# Residue replacements in a minibinder against a Paenibacillaceae glyoxalase-domain protein

The target is a glyoxalase/fosfomycin resistance/dioxygenase domain-containing protein from Paenibacillaceae.

Target sequence: MSEQQSKINSPISGGVPAVFVHVKDLKLSIQWYSHLLGLSATDTNPSTFYIFRLENGANIFLVQSNEVTPSPHVLFSLPTPNLEQALQFFEQNLIEIVKEDEETIHFKDPDGNIVMACNI

Starting binder: NNSEEEISEAEFLALFVRVMQKFPDLGDEVVVALQDEEELEKFVEEVDHPEAKEILKKMLAYIRANR

The predicted pose of the binder on its target:
């Protein structure tokens, strides 16, 4: 028995190889995201971009920008295996929390970009 | 005196997407190399994929022009 499903032909491939995050202070944001992700902070001082390679093969690609106008909505998500520990981490490190529920914590990076920590 | 064709920031970001999508086996090495101009020079010379090499050469040129 063949299963019939409607498929739309699209020239766009699935996958998100990078999330491009525009930041006003690249050095600050490198330190901030390194700390968030549990990675060693770089000793270098790049001026234009910095790339965090994630475990799933995606990348957080920081882009130095003169202006950043963050959306009031979540820009991207990151997994946490323990939401209670994530909450404690955000509070201990004075990371601004914008909302939380049983499965998520929404928090801001230094430019006001909103990220969602998602319980897995 | 030397005039080199510069790519835009948008093209640079697009080249990153292209190299990561088309050559996923190189992904870790590409990200490491992009963070250090000398390592990128060496990686461009060593990579065996002609298309990846061409992409990375363009990215190296961007990095040099913006540093």
């Amino acid at each position: 028995m063949s299963e019939q499903q409607s498929k739309i032909n699209s020239p766009i491939s699935g996958g998100v190889p990078a999330v491009f995050v525009h930041v006003k202070d690249l050095k600050l944001s490198i330190q901030w995201y390194s700390h968030l992700l549990g990675l060693s902070a770089t000793d270098t001082n790049p001026s234009t971009f910095y790339i965090f390679r994630l475990e799933n093969g995606a990348n957080i690609f920081l882009v130095q920008s003169n202006e950043v106008t963050p959306s009031p909505h979540v820009l991207f998500s990151l997994p946490t295996p323990n939401l209670e520990q994530a909450l404690q981490f955000f509070e201990q490190n004075l990371i601004e929390i914008v909302k939380e529920d049983e499965e998520t914590i929404h928090f801001k990076d230094p430019d006001g970009n909103i990220v969602m920590a998602c319980n897995i | 005196n030397n005039s080199e064709e510069e790519i835009s920031e948008a093209e640079f970001l697009a080249l990153f997407v292209r190299v990561m999508q088309k050559f996923p086996d190189l992904g870790d090495e590409v990200v490491v190399a992009l963070q250090d101009e000398e390592e990128l020079e060496k990686f461009v010379e060593e990579v065996d994929h002609p298309e990846a090499k061409e992409i990375l050469k363009k990215m190296l040129a961007y990095i040099r022009a913006n540093r």

All structures and effects on binding here are a prediction model's presumably sensible estimates, and none is a measurement.

## Design 1: Q35N and K53R

With Q35N in helix 2 and K53R in helix 4, the design ranks better than the starting binder. Asn35 does what the longer glutamine does, lying against target Tyr50 and Ile51 and hydrogen bonding to the Ile51 backbone. Binder residue 53 has no lasting target contact as either lysine or arginine, and binder Val17 loses touch with target Phe20. These contacts don't explain the gain, and neither replacement can be credited alone. Both are kept in the template, the best design so far, on which each new design is built.

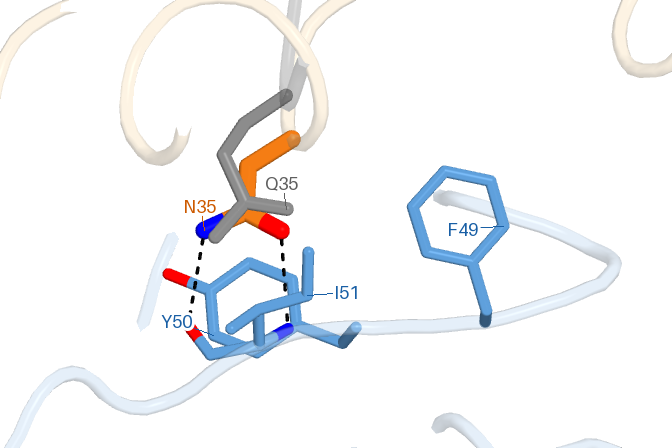
Q35N beside target Phe49, Tyr50 and Ile51, with the old side chain in gray, the new one in orange and target residues in blue. Only one of the repeated predictions is pictured each time, with dashes for its possible hydrogen bonds; the description keeps to bonds found in a majority of the models.

## Design 2: V31F and N35V

Combining V31F and N35V in helix 2 scores far below the template. Binder Val31 normally fits against target Ile51 and Arg53, but this variant cannot be placed reliably, so its contacts are unknown. A phenyl ring may be too large for that spot, and a valine side chain at 35 cannot form a hydrogen bond. Either could be responsible.

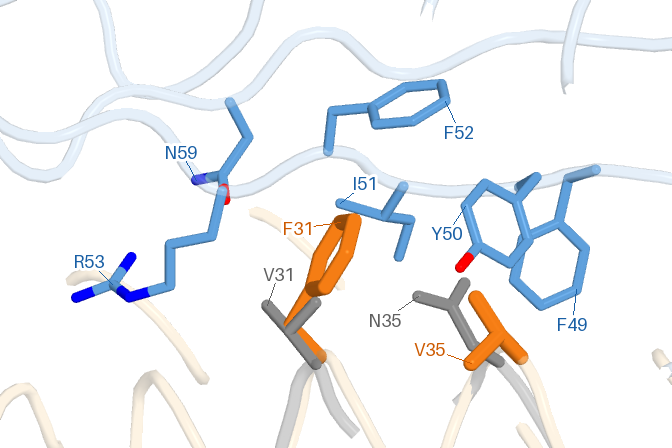
V31F and N35V laid onto the earlier design's pose, near target Tyr50, Ile51 and Arg53.

## Design 3: L34F

Predicted binding is much weaker with L34F in helix 2. Like leucine, the phenylalanine meets target Phe49 and Ile51, but other contacts shift. Binder Phe16 loses target Ala18, and binder Asn35 stops resting against Ile51 while gaining a backbone hydrogen bond to target Thr44. The bulkier ring probably disturbs the fit around it.

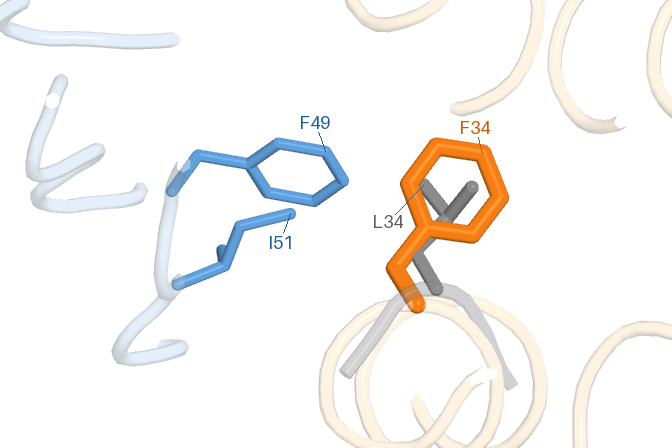
L34F with target Phe49 and Ile51.

## Design 4: Q21H

Q21H in helix 1 leaves the ranking about the same. Gln21 rests on target Pro17, whereas histidine only grazes target Ser13. Giving up the glutamine's contact at no clear cost suggests that it contributes little. The template keeps Gln21.

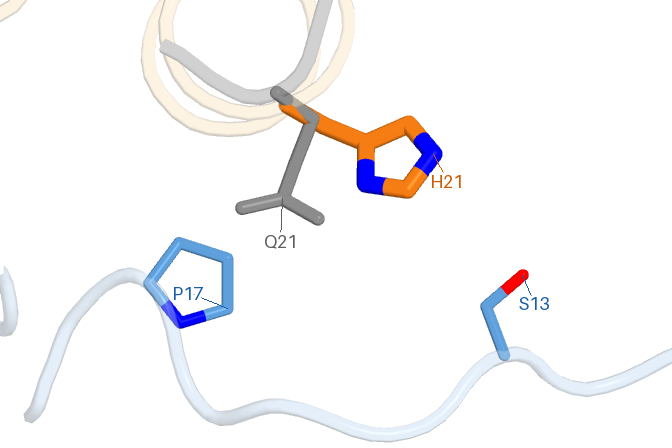
Q21H with target Ser13 and Pro17.

## Design 5: F16Y and D28L

The predicted effect of F16Y in helix 1 plus D28L in helix 2 is strongly negative, and no trustworthy complex emerges. In the template, Phe16 sits among target Ala18, Ile51, Asn59 and Phe61, while Asp28 forms a salt bridge with target Arg53. Tyrosine would bring a hydroxyl into a largely nonpolar site, and leucine removes the charge that pairs with the arginine. Both are plausible costs that this design cannot separate.

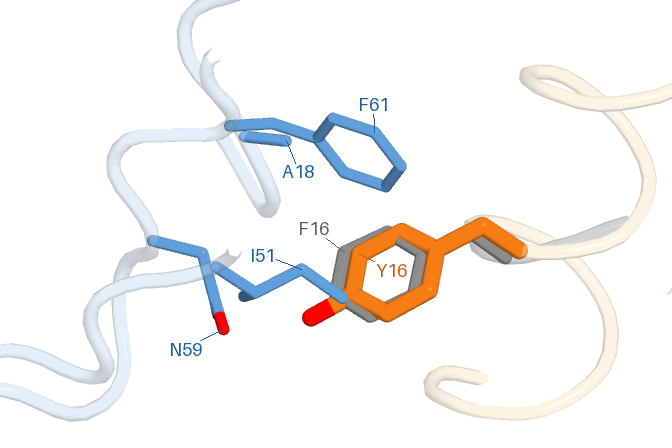
F16Y with target Ala18, Ile51, Asn59 and Phe61.

## Design 6: F16M and I63Y

Pairing F16M with I63Y in helix 4 ranks far worse, with the binder's position left uncertain. Methionine is hydrophobic, but it is more flexible than Phe16 and lacks its flat face. Tyrosine needs more room than binder Ile63, which leans on target Phe49 in the template. A poor match in shape at either site could account for the drop.

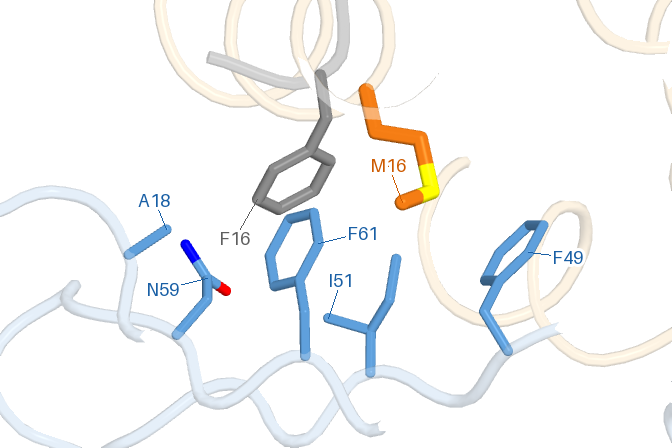
F16M with target Ala18, Phe49, Ile51, Asn59 and Phe61.

## Design 7: Q21V

Predicted affinity is higher with Q21V. Valine touches target Pro17 just as glutamine does, so no new partner explains the gain. One possibility is that a short, branched side chain suits this spot because it has less freedom to lose on binding. Val21 joins Asn35 and Arg53 in the template.

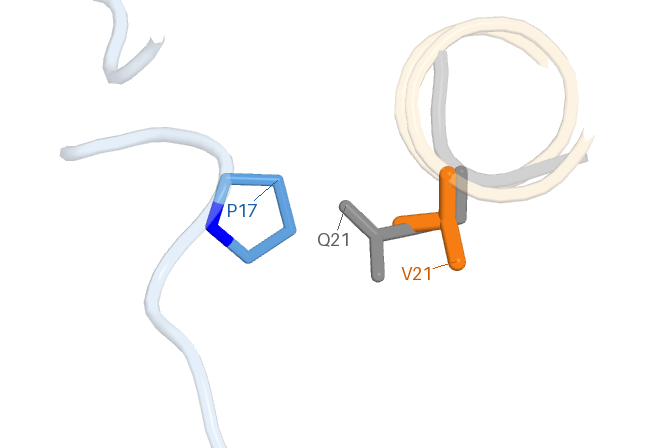
Q21V with target Pro17.

## Design 8: N35M

N35M scores below the new template. Methionine keeps target Tyr50 and Ile51, reaches Thr42, Pro46 and Phe49 as well, and adds a backbone hydrogen bond to Thr44. However, the asparagine's hydrogen bond to the Ile51 backbone disappears. That well-placed polar interaction seems to be worth more than a wider spread of contacts, and Asn35 stays.

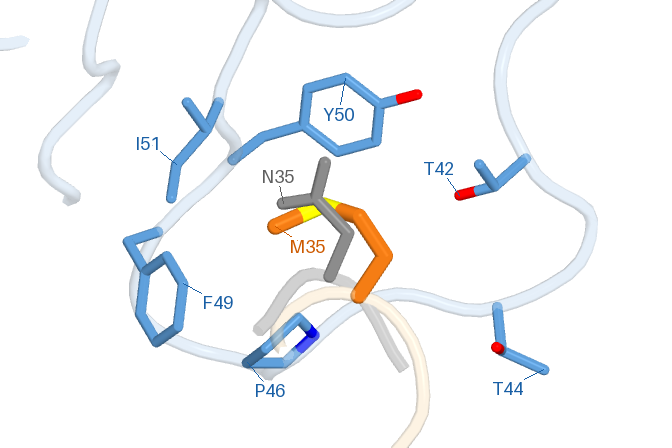
N35M with target Thr42, Thr44, Pro46, Phe49, Tyr50 and Ile51.

## Design 9: N35Q and H49K

Restoring glutamine through N35Q, together with the loop replacement H49K, weakens predicted binding. Gln35 retains the contacts with target Tyr50 and Ile51, including the hydrogen bond, and binder residue 49 has no steady partner on the target before or after. The contacts offer no explanation, although the shorter asparagine might hold the same bond more easily.

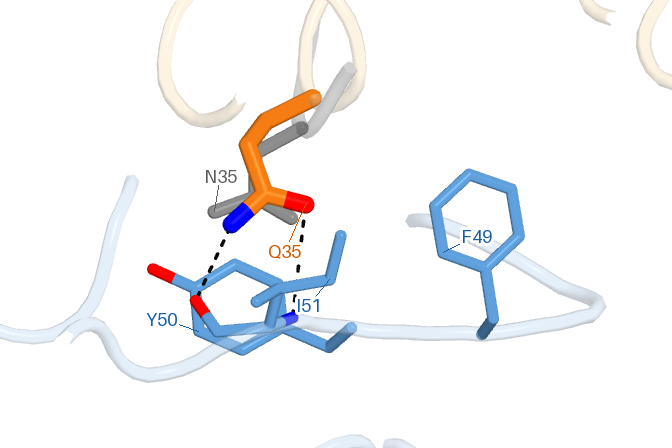
N35Q with target Phe49, Tyr50 and Ile51.

## Design 10: F16H

On its own, F16H ranks far worse than the template. Histidine still meets target Ile51 and Phe61 and hydrogen bonds to Asn59, but it no longer reaches Ala18. Elsewhere, binder Leu13, Val31 and Asn35 lose their packing against target Val63, Arg53 and Ile51, respectively, while binder Pro24 gains a backbone hydrogen bond to target Arg53. The smaller, more polar ring apparently loosens the hydrophobic interface by more than the new hydrogen bonds repay.

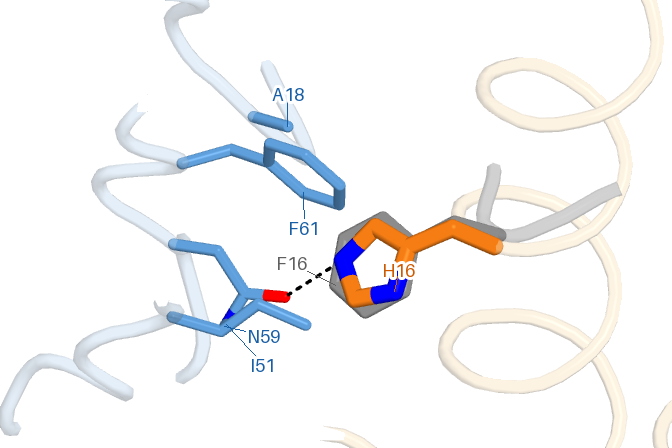
F16H with target Ala18, Ile51, Asn59 and Phe61.

## Design 11: A10R and N35Q

A10R in helix 1 combined with N35Q has a negative predicted effect. Neither alanine nor arginine at binder position 10 engages the target consistently, and Gln35 again reproduces the asparagine's contacts. Since design 9 shares both N35Q and the decline, asparagine looks preferable, though neither design isolates that replacement.

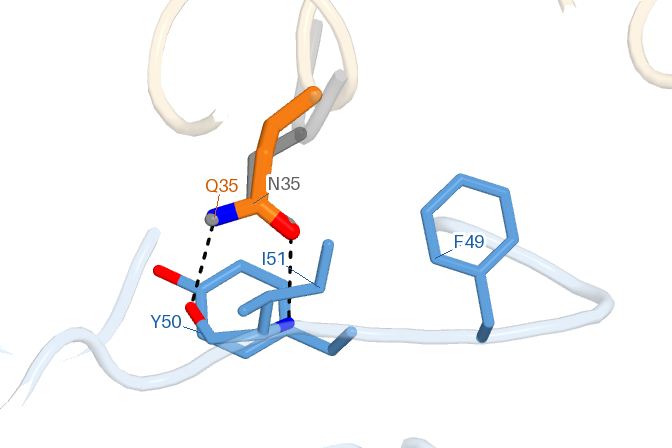
N35Q next to target Phe49, Tyr50 and Ile51.

## Design 12: F16Y and D36P

Predicted affinity is far lower when F16Y accompanies D36P, and the bound arrangement is too uncertain to interpret. Binder Asp36, in the loop after helix 2, touches target Thr44 in the template. Proline would remove its charge and constrain the backbone. The repeated drop with Tyr16 casts suspicion on the added hydroxyl, but a second replacement is present each time.

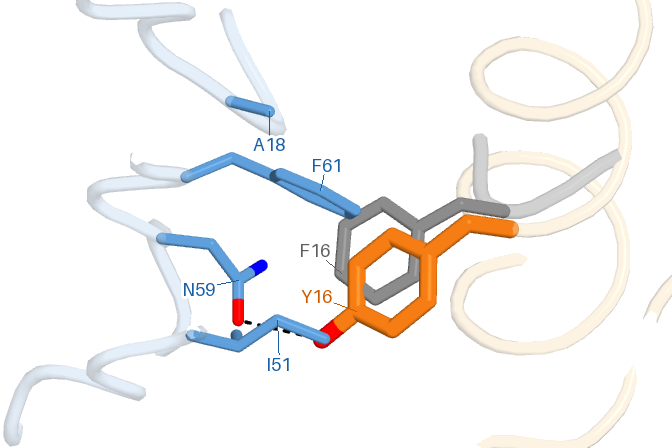
F16Y next to target Ala18, Ile51, Asn59 and Phe61.

## Design 13: V21T

V21T scores about level with the template. Threonine resembles valine in shape, with a hydroxyl in place of a methyl group, and it only brushes target Pro17. A compact, branched side chain may therefore matter more here than hydrophobicity or close contact with the proline. Val21 is retained.

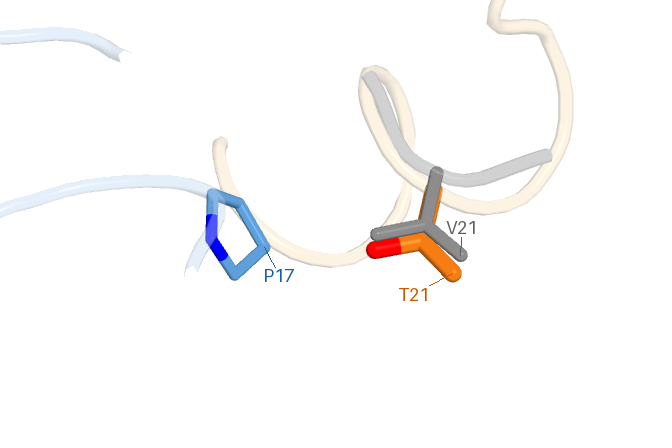
V21T with target Pro17.

## Design 14: I63L and R67K

With I63L and the C-terminal R67K, the design ranks far worse. Leu63 still lies against target Phe49, Lys67 gives up the arginine's faint contact with target Ser47, and binder Leu13 loses target Val63. Such modest changes hardly explain so large a drop. Different branching at 63 might alter how the helices sit, but a role for R67K cannot be excluded.

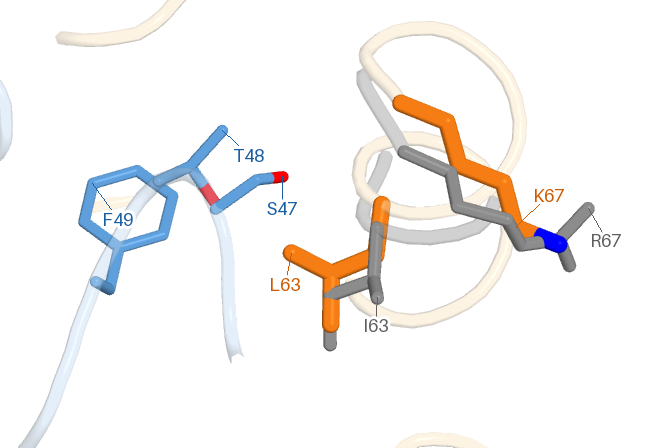
I63L and R67K with target Ser47, Thr48 and Phe49.

## Design 15: F12I and L13I

The predicted effect of F12I and L13I in helix 1 is roughly neutral. Ile12 preserves the contact with target Phe49. Ile13 keeps target Phe20 but loses Phe61 and Val63, and binder Phe16 loses target Ala18. New contacts may compensate: binder Glu9 meets target Val63, binder Tyr62 meets target Thr48, and binder Asn35 makes a backbone hydrogen bond to target Thr44. Neither replacement is carried forward.

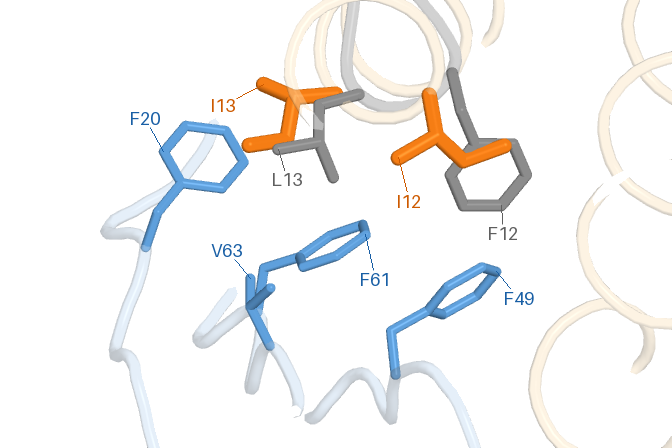
L13I and F12I with target Phe20, Phe49, Phe61 and Val63.

## Design 16: F16R

F16R makes predicted binding far weaker, and the binder finds no dependable position on the target. Arginine would put a long, charged side chain where phenylalanine contacts target Ala18, Ile51, Asn59 and Phe61, none of which offers a countercharge. As with histidine, the result suggests that this site needs a nonpolar occupant.

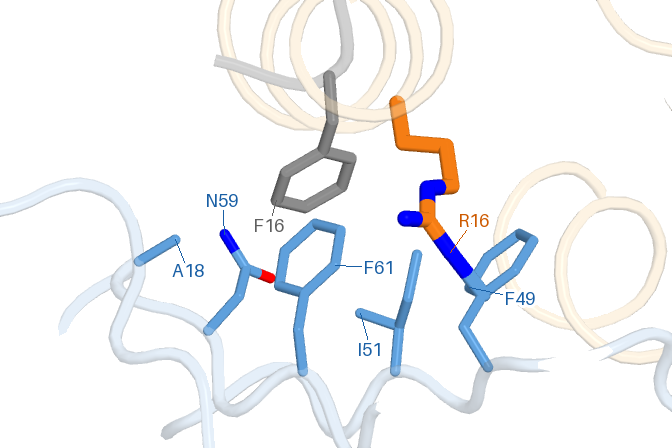
F16R with target Ala18, Phe49, Ile51, Asn59 and Phe61.

## Design 17: V31E and I63M

Together, V31E and I63M score far below the template and yield no reliable bound structure. Glutamate could in principle pair with target Arg53, but it would also put a charge against target Ile51, where Val31 provides a nonpolar surface. Methionine replaces the branched Ile63 with a more flexible chain beside target Phe49. The loss could come from either or both.

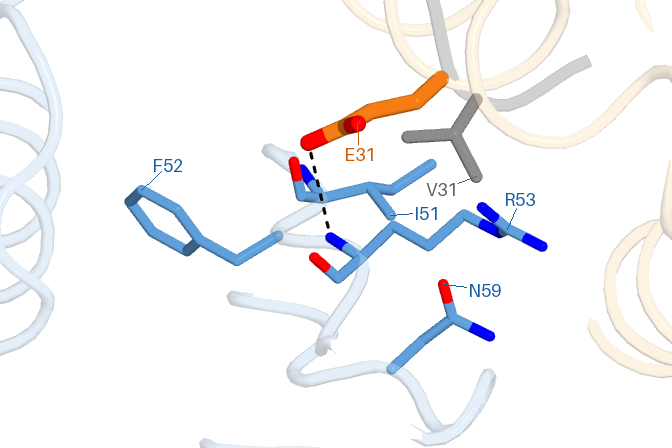
V31E with target Ile51, Phe52, Arg53 and Asn59.

## Design 18: L34I

L34I lowers predicted affinity. Isoleucine touches target Phe49 and Ile51 just as leucine does, so the contacts alone give no reason. Taken with the larger drop for phenylalanine, this suggests that the site favors leucine's particular shape over other hydrophobic side chains.

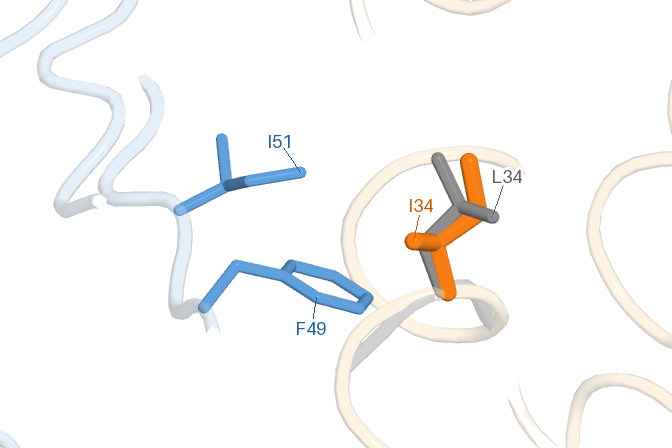
L34I with target Phe49 and Ile51.

## Design 19: L13V

The L13V design ranks far worse. Valine keeps target Phe20 but falls short of Phe61 and Val63, and binder Phe16 loses target Ala18. Design 15 tolerates the same losses, so they cannot be the whole explanation. The difference may be that valine is smaller than isoleucine and that no compensating contacts appear here.

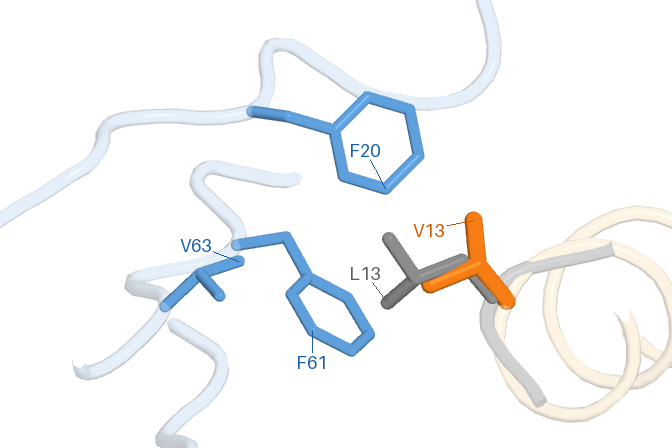
L13V with target Phe20, Phe61 and Val63.

## The final design: Q21V, Q35N and K53R

Design 7 is the best overall. It ranks far better than the starting binder, and its interface is predicted with confidence.

Final sequence: NNSEEEISEAEFLALFVRVMVKFPDLGDEVVVALNDEEELEKFVEEVDHPEAREILKKMLAYIRANR

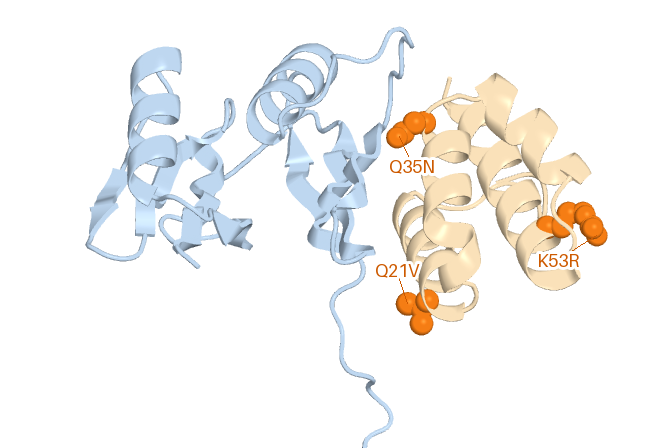
The whole final complex, with the target in pale blue, the binder in pale orange and the side chains that differ from the start as orange spheres.

## What this target wants from a binder

The predictions favor a closely fitted hydrophobic surface against the target's strands. On binder helix 1, Phe16 occupies the site formed by target Ala18, Ile51, Asn59 and Phe61, while Leu13 spans target Phe20, Phe61 and Val63. Binder Val31 and Leu34 cover target Ile51, and binder Phe12, Leu34 and Ile63 gather around target Phe49. Isoleucines at 12 and 13 are tolerated as a pair.

Around this core, the favored binder has Asp28 to pair with target Arg53 and an amide at 35, probably best as asparagine, to hydrogen bond to the target's Ile51 backbone. At binder position 21, a small branched residue is preferred, with valine and threonine about equal.

The predictions argue against polar or charged residues at 16, valine at 13, phenylalanine or isoleucine at 34, and trading the amide at 35 for more hydrophobic contact. Replacements at 28, 31, 36 and 63 also look risky, although each appears only alongside another change.